The site on this target, a HicB family protein from Alphaproteobacteria, posed a mixed chemical problem: a strand with backbone groups available for hydrogen bonding, on a surface that combined greasy and charged side chains. Structures and effects on binding were all computed, and none was measured experimentally.

Target: MNVQIKLAEDRVAQLRGFAKQEGVSMNAAVGKLFRALYAHTDVTHNIPSVQVSALSDGLAIRFPNSPITGFSFDSAAKIAQTIREYLTGKHAGEKLVHLTDPNSHTGSFAIWRKGNAIKVAIPANAPEKNFTTDLAEDFAEILEAGVAKVEA

Starting 67-residue minibinder: MSFSEELKELLKKIFESGPSRYRITLFAKENSEALKEAVEILEEVKKEQEKKGIKIIVSIDFDKDSQ

Structure prediction before any mutation:
Amino acid sequence: MNVQIKLAEDRVAQLRGFAKQEGVSMNAAVGKLFRALYAHTDVTHNIPSVQVSALSDGLAIRFPNSPITGFSFDSAAKIAQTIREYLTGKHAGEKLVHLTDPNSHTGSFAIWRKGNAIKVAIPANAPEKNFTTDLAEDFAEILEAGVAKVEA
Amino acid sequence: MSFSEELKELLKKIFESGPSRYRITLFAKENSEALKEAVEILEEVKKEQEKKGIKIIVSIDFDKDSQ
Repeated sequence: MNVQIKLAEDRVAQLRGFAKQEGVSMNAAVGKLFRALYAHTDVTHNIPSVQVSALSDGLAIRFPNSPITGFSFDSAAKIAQTIREYLTGKHAGEKLVHLTDPNSHTGSFAIWRKGNAIKVAIPANAPEKNFTTDLAEDFAEILEAGVAKVEA
Repeated sequence: MSFSEELKELLKKIFESGPSRYRITLFAKENSEALKEAVEILEEVKKEQEKKGIKIIVSIDFDKDSQ
């Protein structure tokens, strides 16, 4: 769901100039600003509609209107890697579905791309959440960070 | 409700949205009886969906935490 915000003309000009310098849309430029903020401050990197929580043996993920789903660290890393593969243009015209057998301790997921939307279902049979490409990259980075904290 | 019925219902939801081509990976720890049953169900569903023009590739990815 897209919303409109009002900004002062100089703020719009700043954002447009930055977007031009980086060769990206203004929406993607906003994403870059948040990424820089997360890299240089104590502000928590999050996507408000997406819950990611640490477990002793993995990550728990919840999308709106979907159940909370636990993933092993390997599976969470695989979600992030799969998103990045779609962002580079791989898997065109294909929906990837990762299912688990009943004895597995990790959840299922499905990912595909339609145009500039990355669609992710967690678990695989739940309604998909649509991400813009910049927010999909942010989601992948959040998952990678959660996995990396265990290694430290 | 049986495991077979649960898997078939899950697959039905997955095919409700998406393109005409799917890659379904079964993530498993070992080659269990449950995994064998899941593969049989997936192959049955694959034949059924291919009659409708949907292409499905099924694969198995084993978790090899061994060092």

In the starting model, the binder's strand paired with the target's at Lys95, Val97 and Leu99, and its first helix lay against Val97, Leu99 and Asn125. Substitutions were made in the binder, each round starting from the best design so far, the working design.

## Round 1: position 31

With p.Asn31Glu engineered into the binder, the target was predicted to find it a tighter partner. Neither side chain at this loop position held a steady target contact, so the contacts did not explain the gain. The substitution was carried forward.

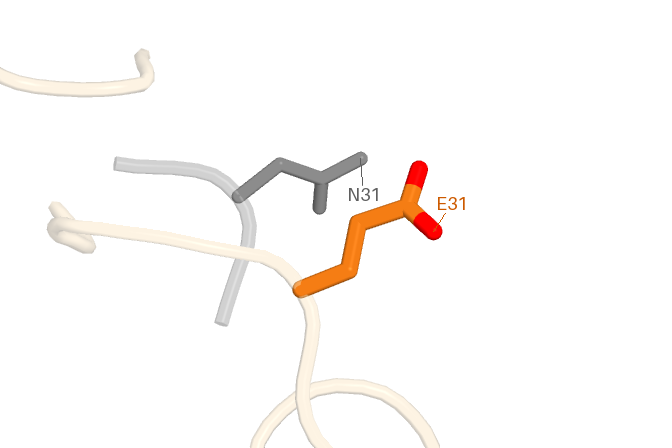
Close-up of p.Asn31Glu, with the old side chain gray and the new orange; target residues, blue in close-ups, are too distant to appear here. Only one of the repeated predictions is pictured each time, with dashes for its possible hydrogen bonds; the text counts only contacts that most of the models share.

## Round 2: positions 7, 10 and 22

For p.Leu7Asn, p.Leu10Tyr and p.Tyr22Trp together, the computed verdict was a large loss. In the first helix, Asn7 reached target Leu99, and Tyr10 spread beyond Asn125 to Val97, Leu99 and Ala124. On the strand, Trp22 added Val97 to its Lys95 contact. However, the binder shifted and its Ile14 lost a backbone hydrogen bond to Lys95, suggesting that the added bulk displaced it.

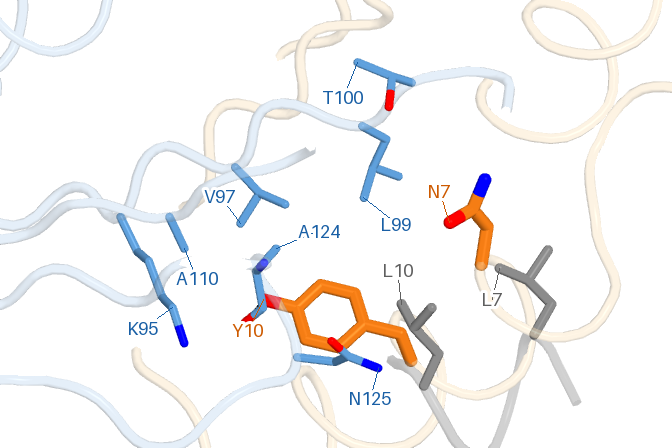
p.Leu10Tyr and p.Leu7Asn near target Val97, Leu99, Ala124 and Asn125.

## Round 3: position 3

In the p.Phe3Tyr variant, predicted recognition of the target was about equal to that of the working design. Either ring rested on target Pro102 from the first helix, and the hydroxyl apparently added nothing. Phe3 stayed.

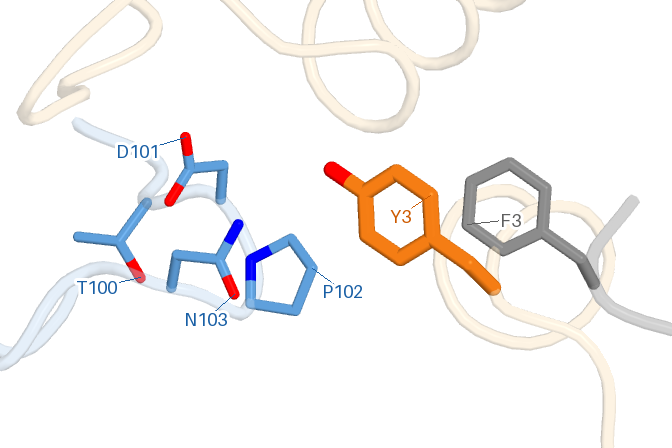
p.Phe3Tyr beside target Asp101 and Pro102.

## Round 4: position 13

p.Lys13Thr gave a worse binder in the prediction. The long lysine had lain against target Asn125, which threonine only grazed, and binder Ser17 lost its hydrogen bond to Glu128. Reach probably mattered at this helical position, though threonine also suits helices less well.

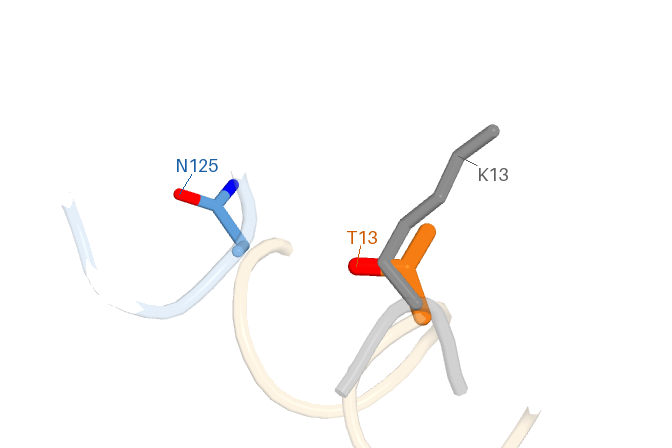
p.Lys13Thr beside target Asn125.

## Round 5: positions 3, 23 and 24

With p.Phe3Leu, p.Arg23Glu and p.Ile24Tyr in place, the binder was predicted to underperform the working design badly. No reliable complex emerged. Binder Arg23 had formed a salt bridge with target Glu94, Ile24 had nestled against Val97 and Leu99, and Phe3 had met Pro102. Charge repulsion and crowding were plausible but untested causes.

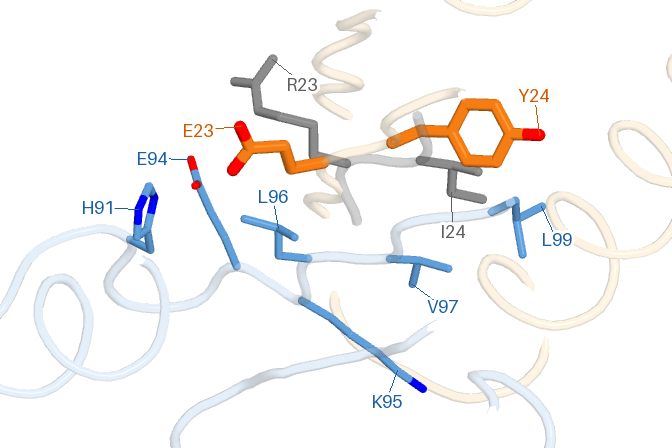
p.Arg23Glu and p.Ile24Tyr near target Glu94, Val97 and Leu99.

## Round 6: positions 7, 23 and 25

Given p.Leu7Asp, p.Arg23Ser and p.Thr25Ala, the binder was expected to be a much looser partner. Ser23 and Ala25 preserved the strand pairing, but serine gave up the salt bridge to target Glu94 and the packing on Leu96. Asp7, like the leucine, made no steady target contact, though its charge may have unsettled the binder's fold.

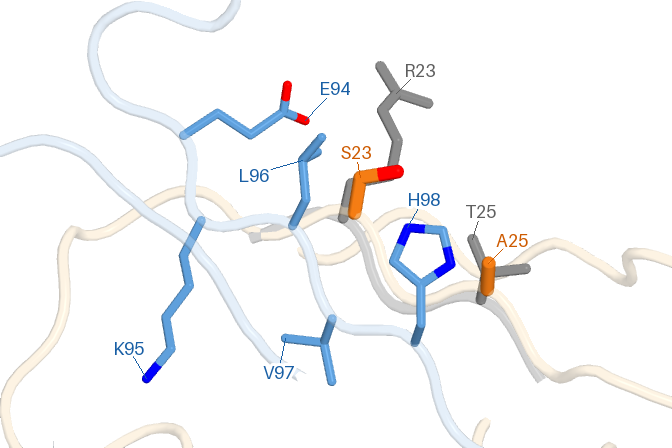
p.Arg23Ser and p.Thr25Ala opposite target Glu94, Leu96 and His98.

## Round 7: positions 18, 24 and 27

The computed verdict on p.Gly18Leu, p.Ile24Leu and p.Phe27Asn was a heavy loss. The binder could not be placed with confidence. Its Gly18 had sat in a loop skirting target Lys95 and Trp112, and Phe27 had leaned on His98. Losing glycine's flexibility or isoleucine's strand-favoring branching could have contributed.

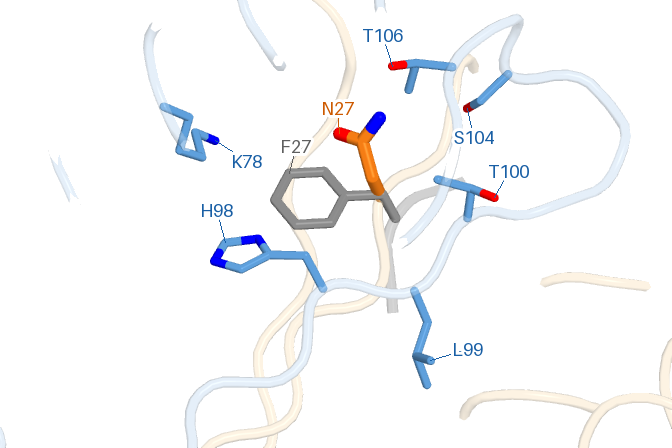
p.Phe27Asn near target His98, Leu99 and Thr100.

## Round 8: positions 11, 23 and 24

In the variant with p.Leu11Phe, p.Arg23Lys and p.Ile24Glu, predicted recognition was far poorer than in the working design. The binding position was again uncertain. Lys23 retained a positive charge, but Glu24 put an acid where isoleucine had covered the target's nonpolar Val97 and Leu99, a likely penalty. Phe11 enlarged a helix residue that had just brushed Leu99.

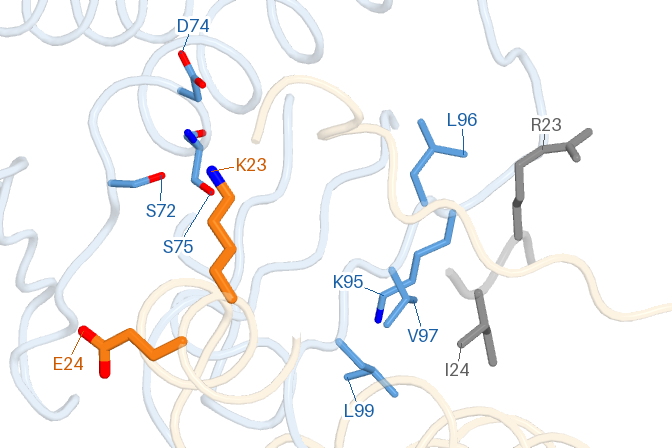
p.Arg23Lys and p.Ile24Glu, laid onto the earlier design's pose, near target Lys95, Val97 and Leu99.

## Round 9: positions 27, 34 and 45

p.Phe27Leu, p.Ala34Met and p.Val45Ala yielded a better predicted binder. Leu27 exchanged the ring's contact with target His98 for Thr100, extended the backbone pairing from Leu99 to Asp101 and hydrogen-bonded to Ser104. From the second helix, Met34 reached Asp101 and Pro102, where alanine had made no steady contact. Position 45 stayed out of the interface. Longer pairing and new packing may both have helped, and all three substitutions were carried forward.

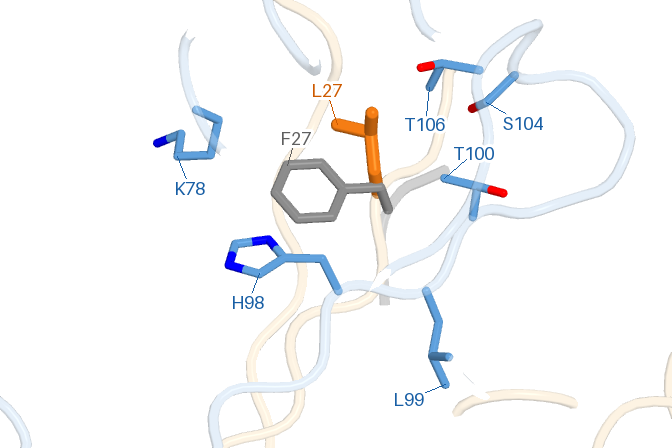
p.Phe27Leu among target His98, Leu99, Thr100 and Ser104.

## Round 10: position 21

With p.Arg21Leu in place, the binder fell far short of the working design in predicted binding. At the start of the strand, arginine had hydrogen-bonded to the backbone of target Ala92 and formed a salt bridge with Glu94. Leucine kept the backbone pairing with Lys95 but offered these polar groups no partner, the probable cost.

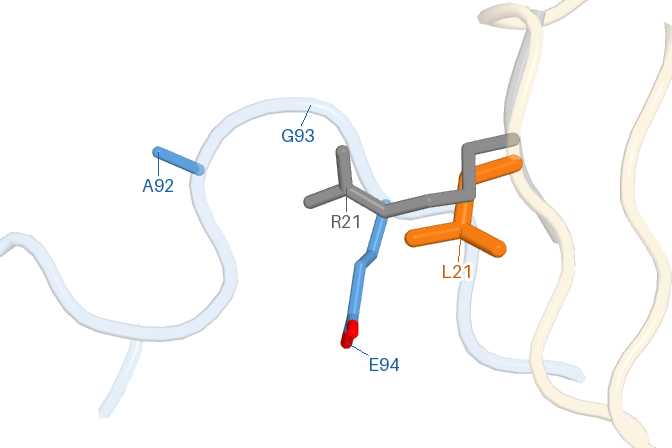
p.Arg21Leu beside target Ala92, Gly93 and Glu94.

## Round 11: positions 23, 28 and 42

With p.Arg23Ile, p.Ala28Arg and p.Leu42Met introduced, the target was predicted to find a far looser partner. No dependable arrangement was obtained. Isoleucine could not reproduce the salt bridge from binder Arg23 to target Glu94, while Ala28 and Leu42 had been only marginally involved. The causes could not be separated.

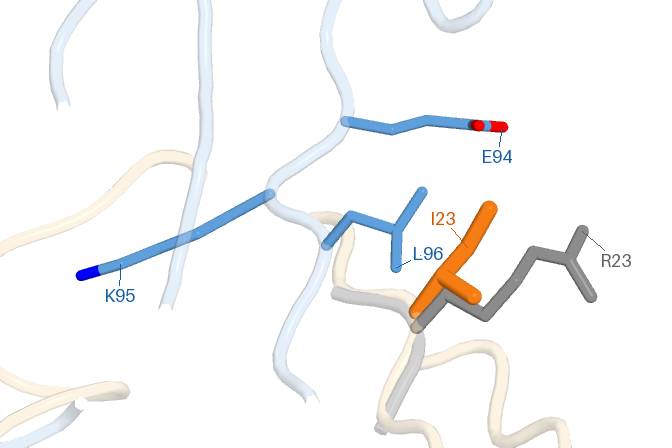
p.Arg23Ile near target Glu94, Lys95 and Leu96.

## Round 12: position 22

For p.Tyr22Trp alone, the computed verdict was a large loss. As in round 2, tryptophan touched target Val97 as well as Lys95, and the binder moved. Its first helix lost the Ile14 hydrogen bond to Lys95, and Leu10 and Lys13 left Asn125. The larger ring seemed sufficient to dislodge that helix.

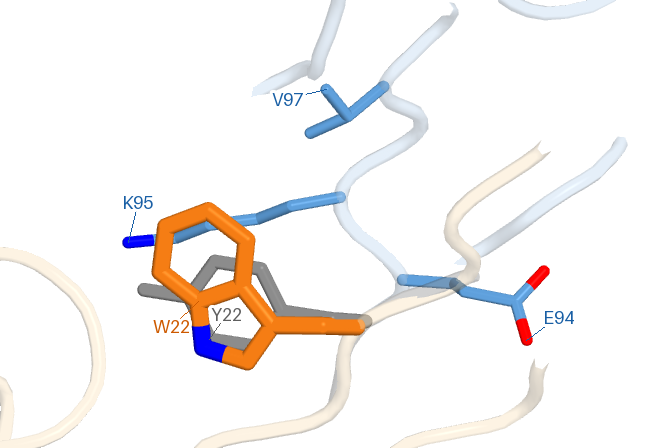
p.Tyr22Trp beside target Lys95 and Val97.

## Round 13: positions 19, 25 and 27

In the variant with p.Pro19Tyr, p.Thr25Ile and p.Leu27Phe, modelled recognition was much poorer. In the loop, Tyr19 hydrogen-bonded to target Trp112 but abandoned proline's contacts with Gly93 and Glu94. Ile25 met Leu96 and His98, and Phe27 packed widely but lost the Ser104 hydrogen bond. Binder Ile14 again lost its bond to Lys95, so the new contacts apparently did not repay those forfeited.

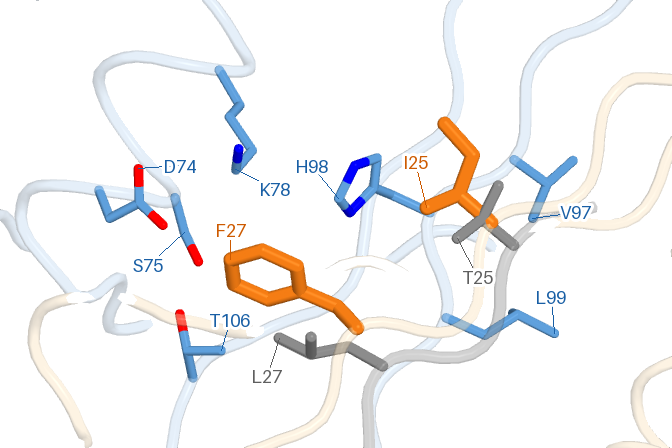
p.Leu27Phe and p.Thr25Ile near target Ser75, Lys78, His98 and Thr106.

## Round 14: position 10

p.Leu10Ala produced a better binder in the prediction. Alanine gave up target Leu99 but kept Asn125, while binder Ile14 regained Asn125 and Ser17 regained its hydrogen bond to Glu128, both lost in round 9. The smaller side chain may have let the helix settle more favorably. It joined the working design.

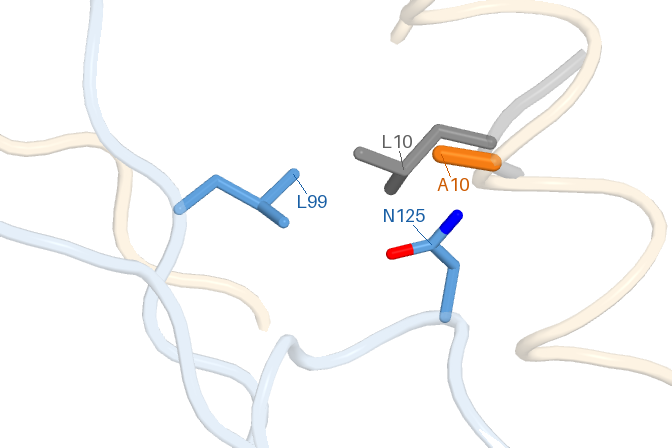
p.Leu10Ala beside target Leu99 and Asn125.

## Round 15: position 65

With p.Asp65Glu in place, the binder roughly matched the working design in predicted binding. The loop aspartate had lain near the like charge of target Asp74, whereas glutamate made no steady contact. That repulsion was probably minor, and Asp65 remained.

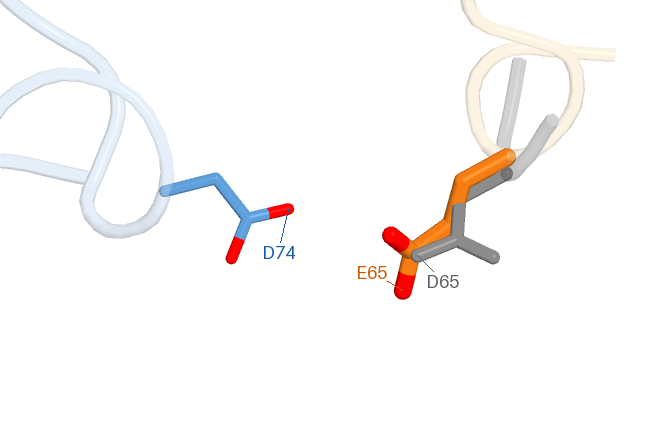
p.Asp65Glu near target Asp74.

## Round 16: position 21

Carrying p.Arg21Gln, the binder was expected to be an essentially unchanged partner. Glutamine traded arginine's hydrogen bond to target Ala92 for one to Glu94. Set against leucine in round 10, this suggested that hydrogen bonding mattered more here than charge. Arg21 was retained.

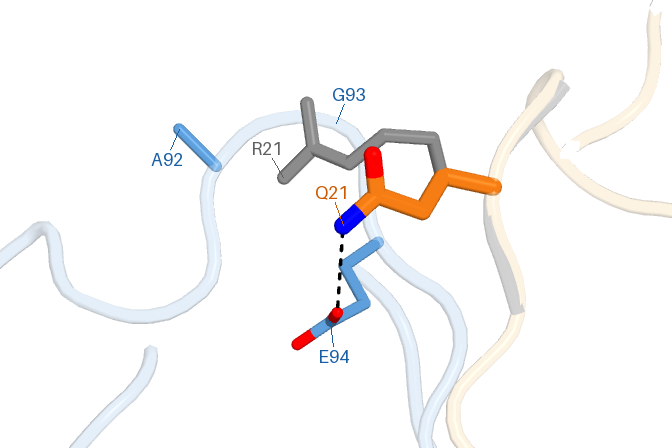
p.Arg21Gln beside target Ala92, Gly93 and Glu94.

## Round 17: position 25

The computed verdict on p.Thr25Ile alone was neutral. Both branched residues supported backbone pairing with target Val97 and Leu99, and isoleucine's added contact with His98 brought no clear benefit. The loss in round 13 therefore probably involved the other substitutions. Thr25 stayed.

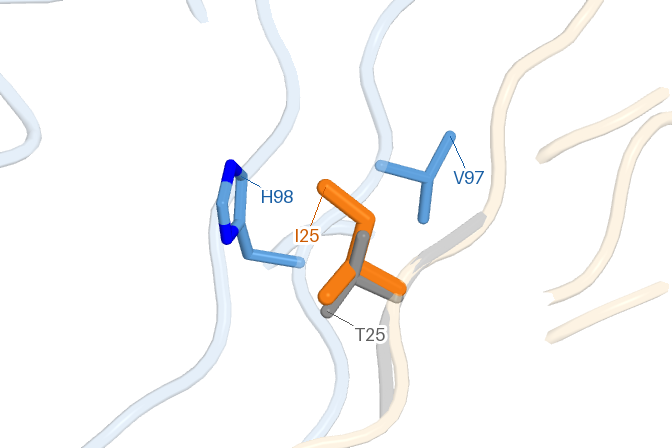
p.Thr25Ile opposite target Val97 and His98.

## Round 18: positions 25, 28 and 42

In the variant with p.Thr25Glu, p.Ala28Arg and p.Leu42Ile, predicted recognition was far poorer. Glu25 and Arg28 formed new salt bridges with target Lys78 and Asp101, respectively, and position 42 remained peripheral. However, binder Ile24 lost Val97, Lys29 lost Asn103 and Ser17 lost Glu128. Exposed salt bridges often contribute little, and these may have come at the expense of fit.

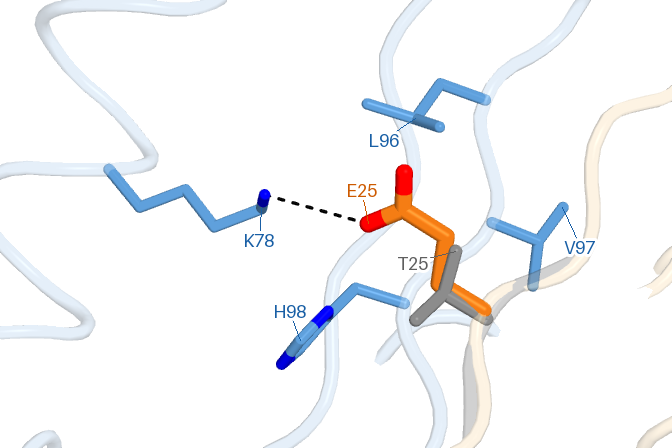
p.Thr25Glu near target Lys78, Leu96 and His98.

## The resulting design

The best design combined p.Leu10Ala, p.Phe27Leu, p.Asn31Glu, p.Ala34Met and p.Val45Ala. It was predicted to bind far better than the starting design, with a confidently modelled interface.

Final sequence: MSFSEELKEALKKIFESGPSRYRITLLAKEESEMLKEAVEILEEAKKEQEKKGIKIIVSIDFDKDSQ

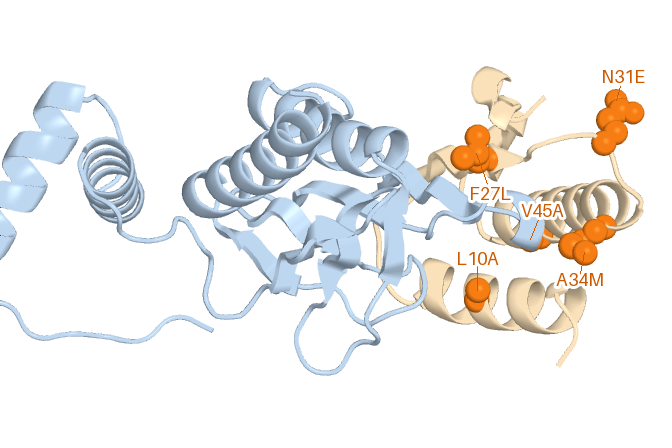
The final complex, with the target pale blue, the binder pale orange and side chains that differ from the start as orange spheres.

The predictions favored a binder whose strand, residues 21 to 27, paired with the target from Lys95 to Asp101. Position 21 needed a hydrogen-bonding side chain near Glu94, and position 22 favored tyrosine over tryptophan. Arg23, bridging to Glu94, and Ile24, covering Val97 and Leu99, appeared worth preserving, although neither was changed alone. Position 25 accepted threonine or isoleucine, and Leu27 and Met34 were favored as part of a set.

In the first helix, the models favored a small residue at 10 and a long one at 13 against target Asn125, and accepted either phenylalanine or tyrosine at 3 against Pro102. They argued against a nonpolar residue at 21, and against added bulk or charge that won local contacts while disturbing the hold of binder Ile14 and Ser17 on target Lys95 and Glu128.